Mutating a minibinder against a Streptomyces HEAT repeat protein

The binder covered a mostly helical surface near the N-terminus of a HEAT repeat domain-containing protein from Streptomyces. Alanines and other nonpolar residues lined this patch, with histidines and charged side chains around them. The 92-residue binder lay across it mainly with its first two helices.

Target sequence: MRAVERLVTIALSDESHPVRESALHATCAAATHHELPYRVVEPLAVAADDFEPVLLDYVLGILAATHDPAALPVVERFLRHPHPEVRRVAAEEVRELRRSRESARPTAGGSPDVRRICSA

Starting binder: SEEEKLKEIAEIAKMIFEEVIEKIKKYKGKDKKELKKLIKLVKKLIKLFEVLIKLSKKYIKKGYEFFKESLEFAKEALEIMKKILKKLEALN

Modelled complex:
């Protein structure tokens, strides 16, 4: 958890775009690997409106990777974002979050639409 | 400083890589849900290390010699993960 907290801090810092993007990229990998608690990535949700579109795509993917219902209303706000790429990513992540919330079943025979993409 | 934060990112990426390799070694080959998660995770790590290679080369040119070790690790990790990805996708 401490390592991911450092990555989130770097992503929110005044560092150059490539360093912040790398931090978000690593956070996305960690979220995929560990299923992080929402509280660890919540600072990204709080600051979501301050990210440029390319970085915002990573943030939406990170929030959805928690599979926490608290992520859903945050990601839903971006379904109407002015940037079409952000709208597309938000739609994908909303579908994933809604599927996770409604279905606790393992993916035993289902073919869920697995489009959880950290927008790397 | 920017180079210190990039060093932290590289160290965390190495830790994640090592943990994922151990998870893949333990994979028994029967759980299709786990297989798909492993494939997704390896693809994300490949992209991360590709970016870290590019940034490490940039900072080596700026005189930050400690990124030479990070660069060599990232190149090795990338080759390993590409081979692993091919094997995992063949099982899917």
């Amino acid at each position: 958890m401490r390592a991911v907290e450092r990555l989130v801090t770097i992503a929110l810092s005044d560092e150059s775009h490539p360093v912040r993007e790398s931090a978000l990229h690593a956070t996305c990998a960690a979220a995929t690997h560990h299923e992080l608690p929402y509280r660890v990535v919540e600072p990204l949700a709080v600051a979501a409106d301050d990210f440029e579109p390319v970085l915002l795509d990573y943030v939406l993917g990170i929030l959805a990777a928690t599979h926490d219902p608290a992520a859903l209303p945050v990601v839903e706000r971006f379904l109407r974002h002015p940037h079409p790429e952000v709208r597309r990513v938000a739609a994908e992540e909303v579908r994933e979050l809604r599927r996770s919330r409604e279905s606790a079943r393992p993916t035993a025979g289902g073919s869920p639409d697995v489009r959880r993409i950290c927008s790397a | 400083s920017e180079e210190e934060k990039l060093k932290e990112i590289a160290e965390i990426a190495k830790m994640i890589f090592e943990e994922v390799i151990e998870k893949i070694k333990k994979y028994k080959g029967k759980d299709k849900k786990e297989l798909k998660k492993l494939i997704k995770l390896v693809k994300k790590l490949i992209k991360l290390f590709e970016v870290l290679i590019k940034l490490s080369k940039k900072y080596i040119k700026k005189g930050y010699e400690f990124f030479k070790e990070s660069l060599e690790f990232a190149k090795e990790a990338l080759e390993i993960m590409k081979k692993i990805l091919k094997k995992l996708e063949a099982l899917n």

All structures were computed, and every effect described here came from a model's rating of the interface, with nothing measured. Each design was built on the best one so far, called the reference, and compared with it. Mutations always refer to the binder.

1. Ala10→Asn/Phe67→Met changed helices 1 and 3, where neither original residue had a steady target contact. Honestly, the mutant looked like an improvement in the prediction, and it became the reference. Neither new side chain held a contact either, so the contacts did not explain the gain.

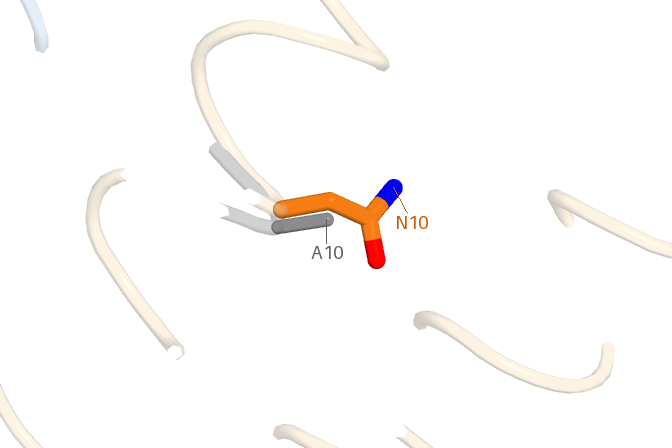
Ala10→Asn, with no target residue near enough to draw; close-ups show old side chains in gray, new ones in orange and target residues in blue. Only one of the repeated predictions is pictured each time, with dashes for its possible hydrogen bonds; the text counts only contacts that most of the models share.

2. Glu19→Arg/Lys23→Tyr replaced two helix 1 residues. Glu19 had hydrogen-bonded to target His33 and His34, and Lys23 to the His33 backbone. This binder was predicted to be a far weaker hit than the reference and was dropped. Arg19 only grazed His33, while Tyr23 leaned on it. Losing the hydrogen bonds probably hurt, though the two mutations could not be separated.

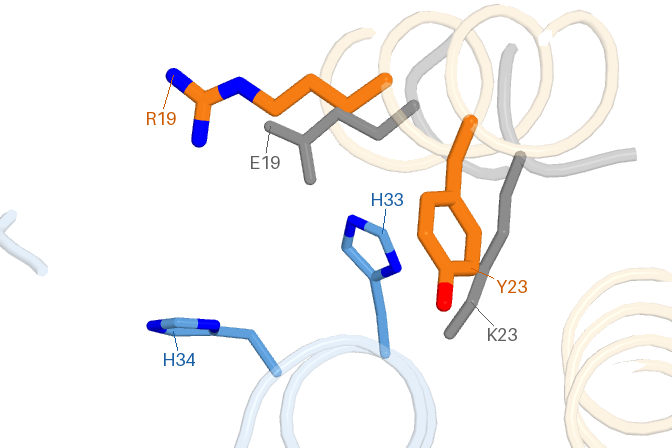
Glu19→Arg/Lys23→Tyr beside target His33 and His34.

3. Glu2→Tyr, at the start of helix 1, removed a residue that hydrogen-bonded to target Ser16 and touched Val19 and Glu15. Note: the mutation was expected to weaken the complex, so the reference stayed. Tyr2 kept only the Glu15 contact. The bonding to Ser16 was apparently worth more than relief from having two negative charges close together.

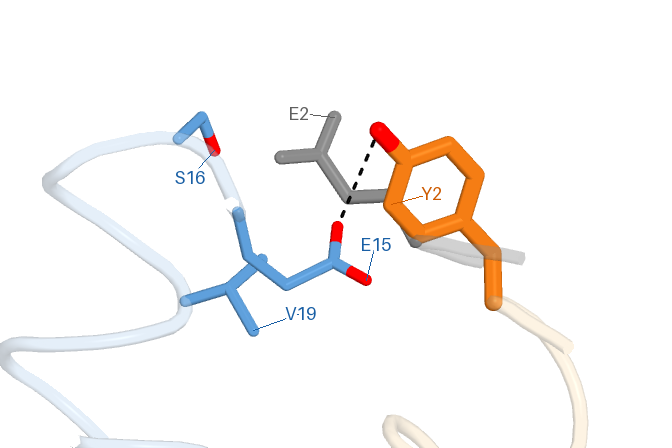
Glu2→Tyr with target Glu15, Ser16 and Val19.

4. Glu19→His/Tyr59→Ile changed the partner of target His33 and His34, plus a helix 2 tyrosine that brushed target Ser16 and Val19. Honestly, this looked like a big step backward in the model, and it was discarded. His19 rested against His33 without the hydrogen bonds, and Ile59 had no steady contact. Histidine seemed a poor substitute for a carboxylate, although losing the tyrosine may have contributed.

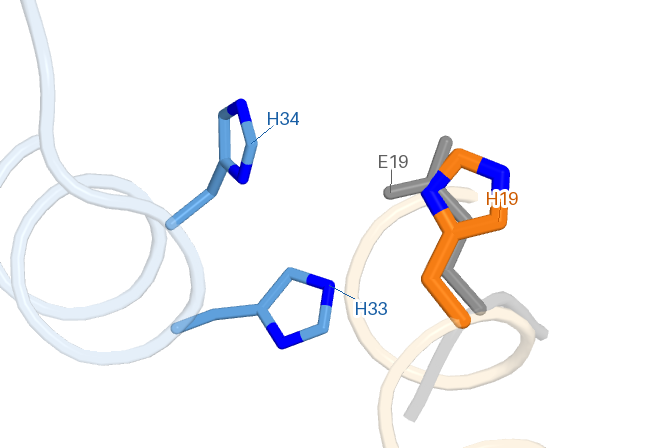
Glu19→His near target His33 and His34.

5. Glu19→Leu/Lys47→Thr swapped the same glutamate and a helix 2 lysine that skimmed target His25. The binder came out as a much weaker predicted hit and was not kept. Leu19 lay against target His33, and Thr47 against His25. Leucine's side chain cannot hydrogen-bond, and the shared loss of Glu19 made it the likeliest cause in designs 2, 4 and 5.

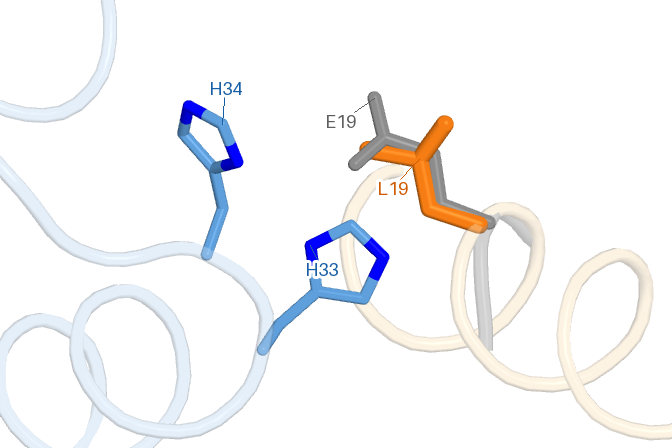
Leucine in place of Glu19, with target His33 and His34.

6. Leu55→Asn altered a helix 2 residue that sat against target Pro18. Note: this was expected to strengthen the complex, and it became the new reference. Asn55 kept that contact and added hydrogen bonds to the Pro18 backbone and to target Glu21 and Ser22. An amide can both donate and accept hydrogen bonds, which probably suited this polar spot better than leucine did.

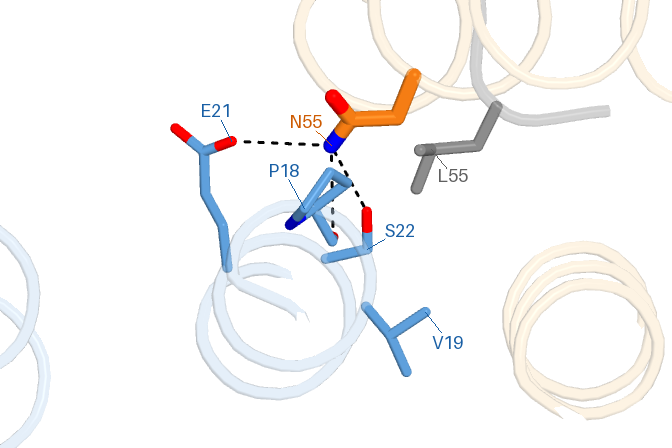
Leu55→Asn among target Pro18, Val19, Glu21 and Ser22.

7. Ile9→Leu/Lys33→Glu combined two sites. Ile9, in helix 1, nestled among target Leu7, Ile10, Val19, Ser22 and Ala23, while binder Lys33, in helix 2, had no steady contact. Honestly, the modelled mutant looked like a major step backward and was set aside. Leu9 lost target Leu7, the pose shifted, and binder Ile12 left target Ala3. Isoleucine's branching may have fitted better, though the charge reversal could have mattered even with Glu33 off the interface.

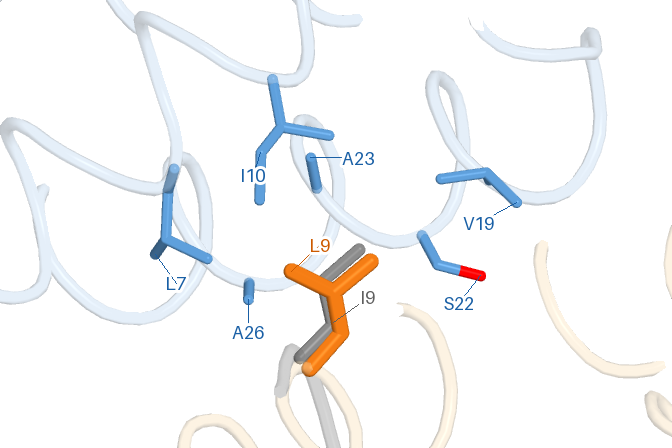
Ile9→Leu with target Leu7, Ile10, Val19, Ser22, Ala23 and Ala26.

8. Lys40→Glu reversed a helix 2 charge that only brushed target Thr32 and Ile117. The binder was a comparable predicted hit, so the reference stood. Glu40 settled against Thr32 but formed no salt bridge, suggesting that charge mattered little at this edge.

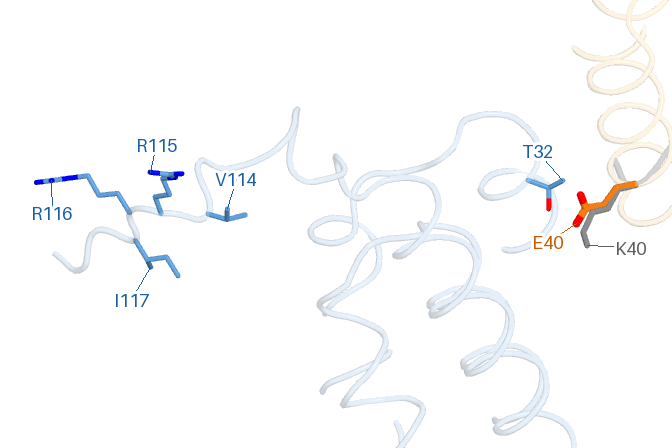
Lys40→Glu near target Thr32 and the stretch from Val114 to Ile117.

9. Glu8→Asp shortened a helix 1 residue that formed a salt bridge with target Arg6. Note: the complex was expected to be about as strong as before, and the mutation was not adopted. Asp8 kept both the contact and the salt bridge, so either acid seemed long enough.

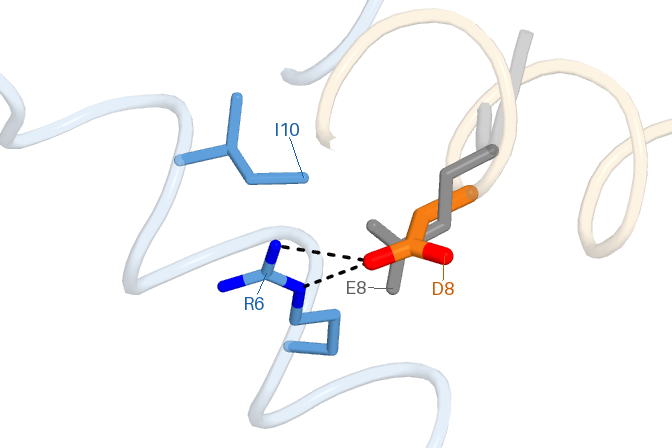
Glu8→Asp with target Arg6 and Ile10.

10. Ile9→Leu/Leu48→Tyr/Val51→Ile revisited the isoleucine in the nonpolar patch and enlarged two helix 2 residues. Leu48 had touched target His25 and Ala26, and Val51 target Glu21 and His25. Honestly, the prediction looked like a step backward, and the reference stayed. In a shifted pose, Leu9 lost target Leu7 and Ile10. Tyr48 and Ile51 left His25 for target Tyr58, with Tyr48 also reaching Cys28. The extra bulk may have displaced the helix, but Leu9 was again a suspect.

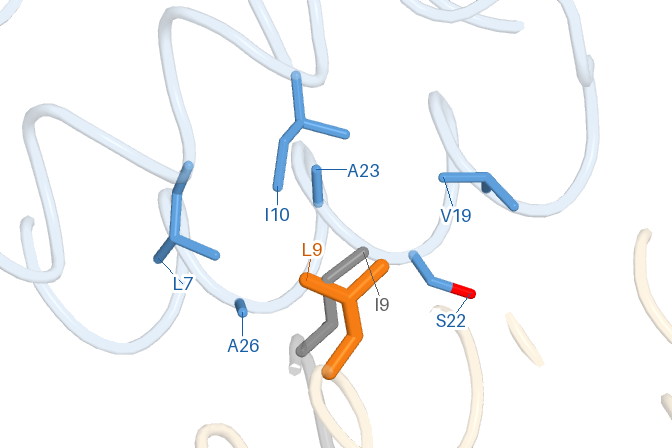
Ile9→Leu beside target Leu7, Ile10, Val19, Ser22, Ala23 and Ala26.

11. Lys58→Met removed a helix 2 charge that lightly touched target Pro18. This binder was computed to be a comparable hit and was not retained. Met58 made fuller contact with Pro18, while binder Asn55 lost its hydrogen bond to target Glu21, so the changes may have cancelled.

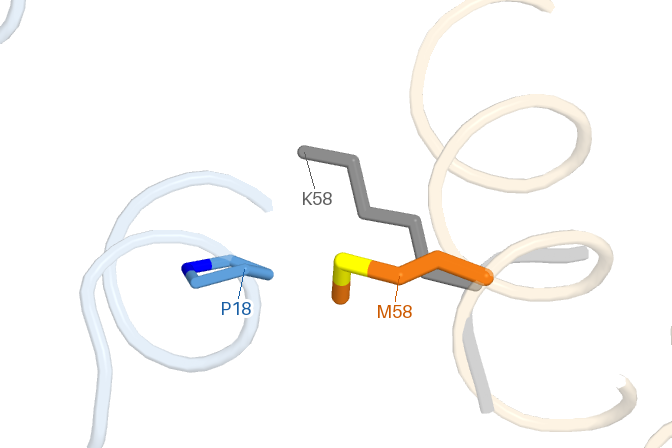
Lys58→Met next to target Pro18.

12. Lys40→Asn/Leu45→Phe/Ser70→Pro changed helices 2 and 3. Lys40 had grazed target Thr32 and Ile117, Leu45 had grazed target Ala29, and Ser70 had no steady contact. Note: the set was expected to leave the complex essentially unchanged, and it was passed over. Phe45 spread across target Ala29, Thr32 and His33, while Asn40 and Pro70 held no contacts. Binder Leu41 lost His33 and Lys23 lost its bond to that residue's backbone, possibly offsetting the ring's gains.

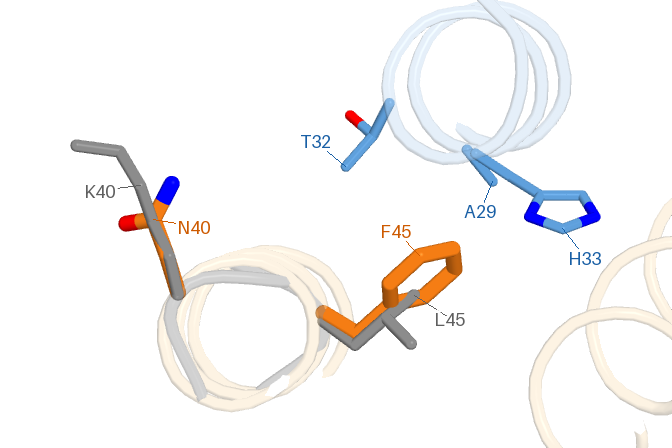
Leu45→Phe/Lys40→Asn with target Ala29, Thr32 and His33, the old binder overlaid on the new pose.

13. Phe49→Tyr/Val51→Thr added hydroxyl groups to helix 2. Phe49 had no steady contact, and Val51 lay against target Glu21 and His25. Honestly, this looked like a wash in the model, so the reference remained. Tyr49 reached His25, while Thr51 only skimmed target Glu21 and Tyr58, perhaps an even trade.

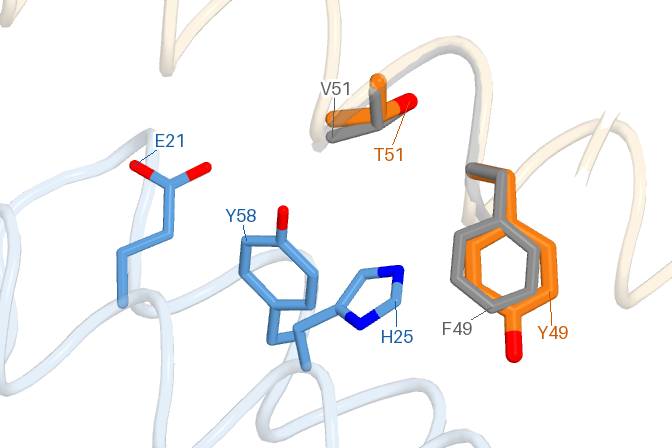
Val51→Thr/Phe49→Tyr with target Glu21, His25 and Tyr58, the old binder overlaid on the new pose.

14. Leu6→Ile/Leu45→Phe/Phe49→Tyr replaced a helix 1 leucine that brushed target Ser22, the leucine near target Ala29, and the phenylalanine without a steady contact. The binder was a stronger predicted hit and became the reference. Ile6 met target Val19, Phe45 covered Ala29, Thr32 and His33, and Tyr49 held no contact. The pose shifted, giving binder Lys58 a salt bridge to target Glu21 and binder Asn55 a hydrogen bond to target Tyr58. Phe45 and Tyr49 had each appeared in a neutral design, so Ile6 or the combination may have been responsible, but none was tested alone.

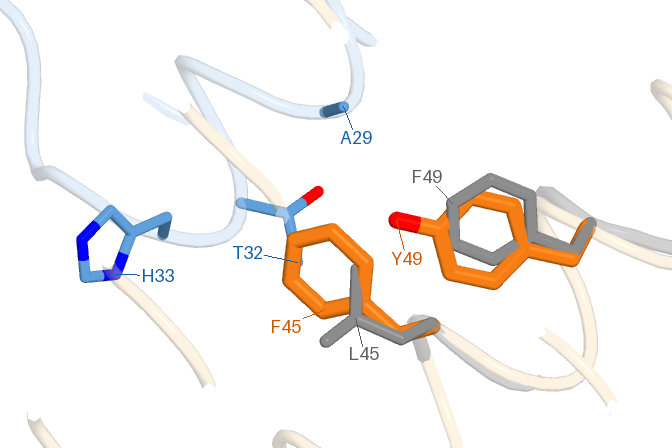
Leu45→Phe/Phe49→Tyr with target Ala29, Thr32 and His33, the old binder overlaid on the new pose.

15. Phe45→Trp/Lys47→Glu/Leu52→Val all fell in helix 2. Phe45 had covered target Ala29, Thr32 and His33, Lys47 had no steady contact, and Leu52 touched target His25. Note: these mutations were expected to weaken the complex and were dropped. Trp45 kept Ala29 and hydrogen-bonded to Thr32 but lost His33. Val52 still touched His25, and Glu47 made no steady contact. Binder Leu41 and Lys44 left Thr32 and the Lys58 salt bridge vanished, so the larger ring may have unseated the helix, though it was not isolated.

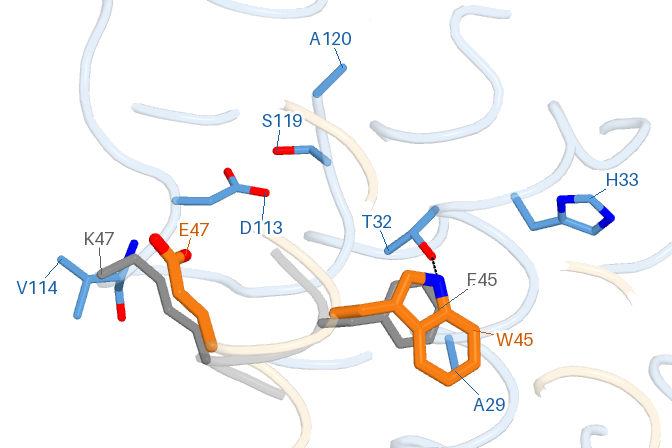
Phe45→Trp/Lys47→Glu with target Ala29, Thr32, His33 and C-terminal residues including Asp113 and Val114.

16. Ile16→Met/Lys58→Leu replaced a helix 1 residue resting on target Ala29 and Ala30, and the lysine paired with target Glu21. Honestly, the computed result looked like a step backward, and the reference held. Met16 kept only Ala30, Leu58 had no steady contact, and binder Lys5 traded its salt bridge with target Glu15 for one with Asp14. Poorer packing or the lost Glu21 pairing could explain it. Removing Lys58 had been harmless in design 11, but that pairing had not yet formed.

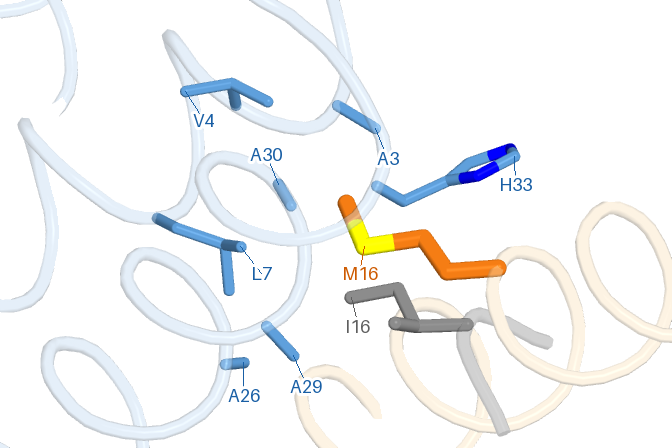
Ile16→Met with nearby target residues including Leu7, Ala26, Ala29, Ala30 and His33.

17. Leu52→Phe enlarged a helix 2 residue lying against target His25. The binder was predicted to be a comparable hit and was not taken forward. Phe52 added contacts with target Glu21 and Ser22, but binder Leu48 lost its backbone hydrogen bond to His25. The ring apparently fitted without bringing a net benefit.

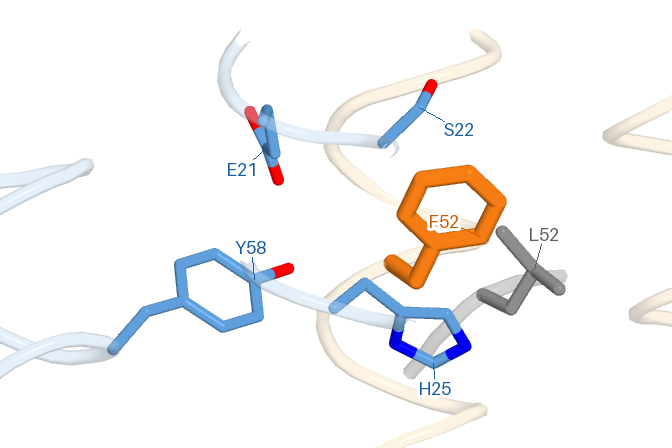
Leu52→Phe with target Glu21, Ser22, His25 and Tyr58.

The best binder overall was design 14, carrying Leu6→Ile/Ala10→Asn/Leu45→Phe/Phe49→Tyr/Leu55→Asn/Phe67→Met. It was predicted to be far better than the start, with a confidently modelled interface.

Final binder: SEEEKIKEINEIAKMIFEEVIEKIKKYKGKDKKELKKLIKLVKKFIKLYEVLIKNSKKYIKKGYEFMKESLEFAKEALEIMKKILKKLEALN

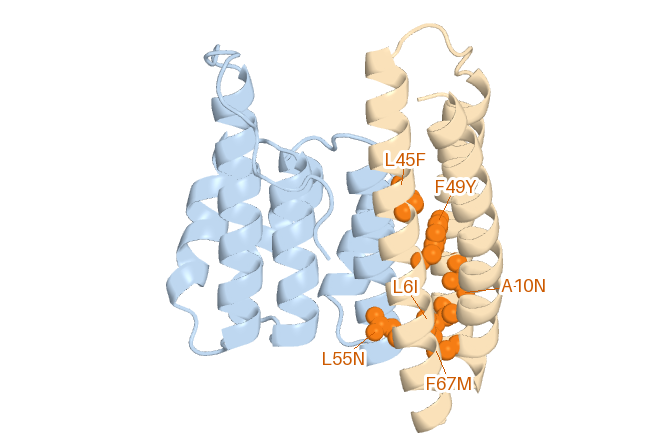
The whole final complex, with the target in pale blue, the binder in pale orange and side chains that differ from the start as orange spheres.

The predictions favored a nonpolar centre with polar partners around it. Along binder helix 1, Ile6, Ile9, Ile12 and Ile16 covered the target strip that included Ala3, Leu7, Ile10, Val19, Ala23 and Ala30. In helix 2, Phe45 covered target Ala29, Thr32 and His33, while Leu48 and Leu52 met His25. Binder Tyr59, Tyr64, Phe66 and Met67 gathered around target Pro18.

At the polar sites, the model preferred binder Glu2 for target Ser16, Glu19 for target His33 and His34, and Asn55 near target Glu21, the clearest gain from a single mutation. Either acid at binder position 8 served target Arg6, and in the final pose binder Lys5 and Lys58 paired with target Glu15 and Glu21.

The predictions argued most strongly against replacing binder Glu19, and also against tyrosine at position 2. Leucine at 9, methionine at 16, tryptophan at 45 and tyrosine at 48 appeared only in weaker designs, though always alongside other mutations. Extra packing counted for little in the model when it came with the loss of existing hydrogen bonds.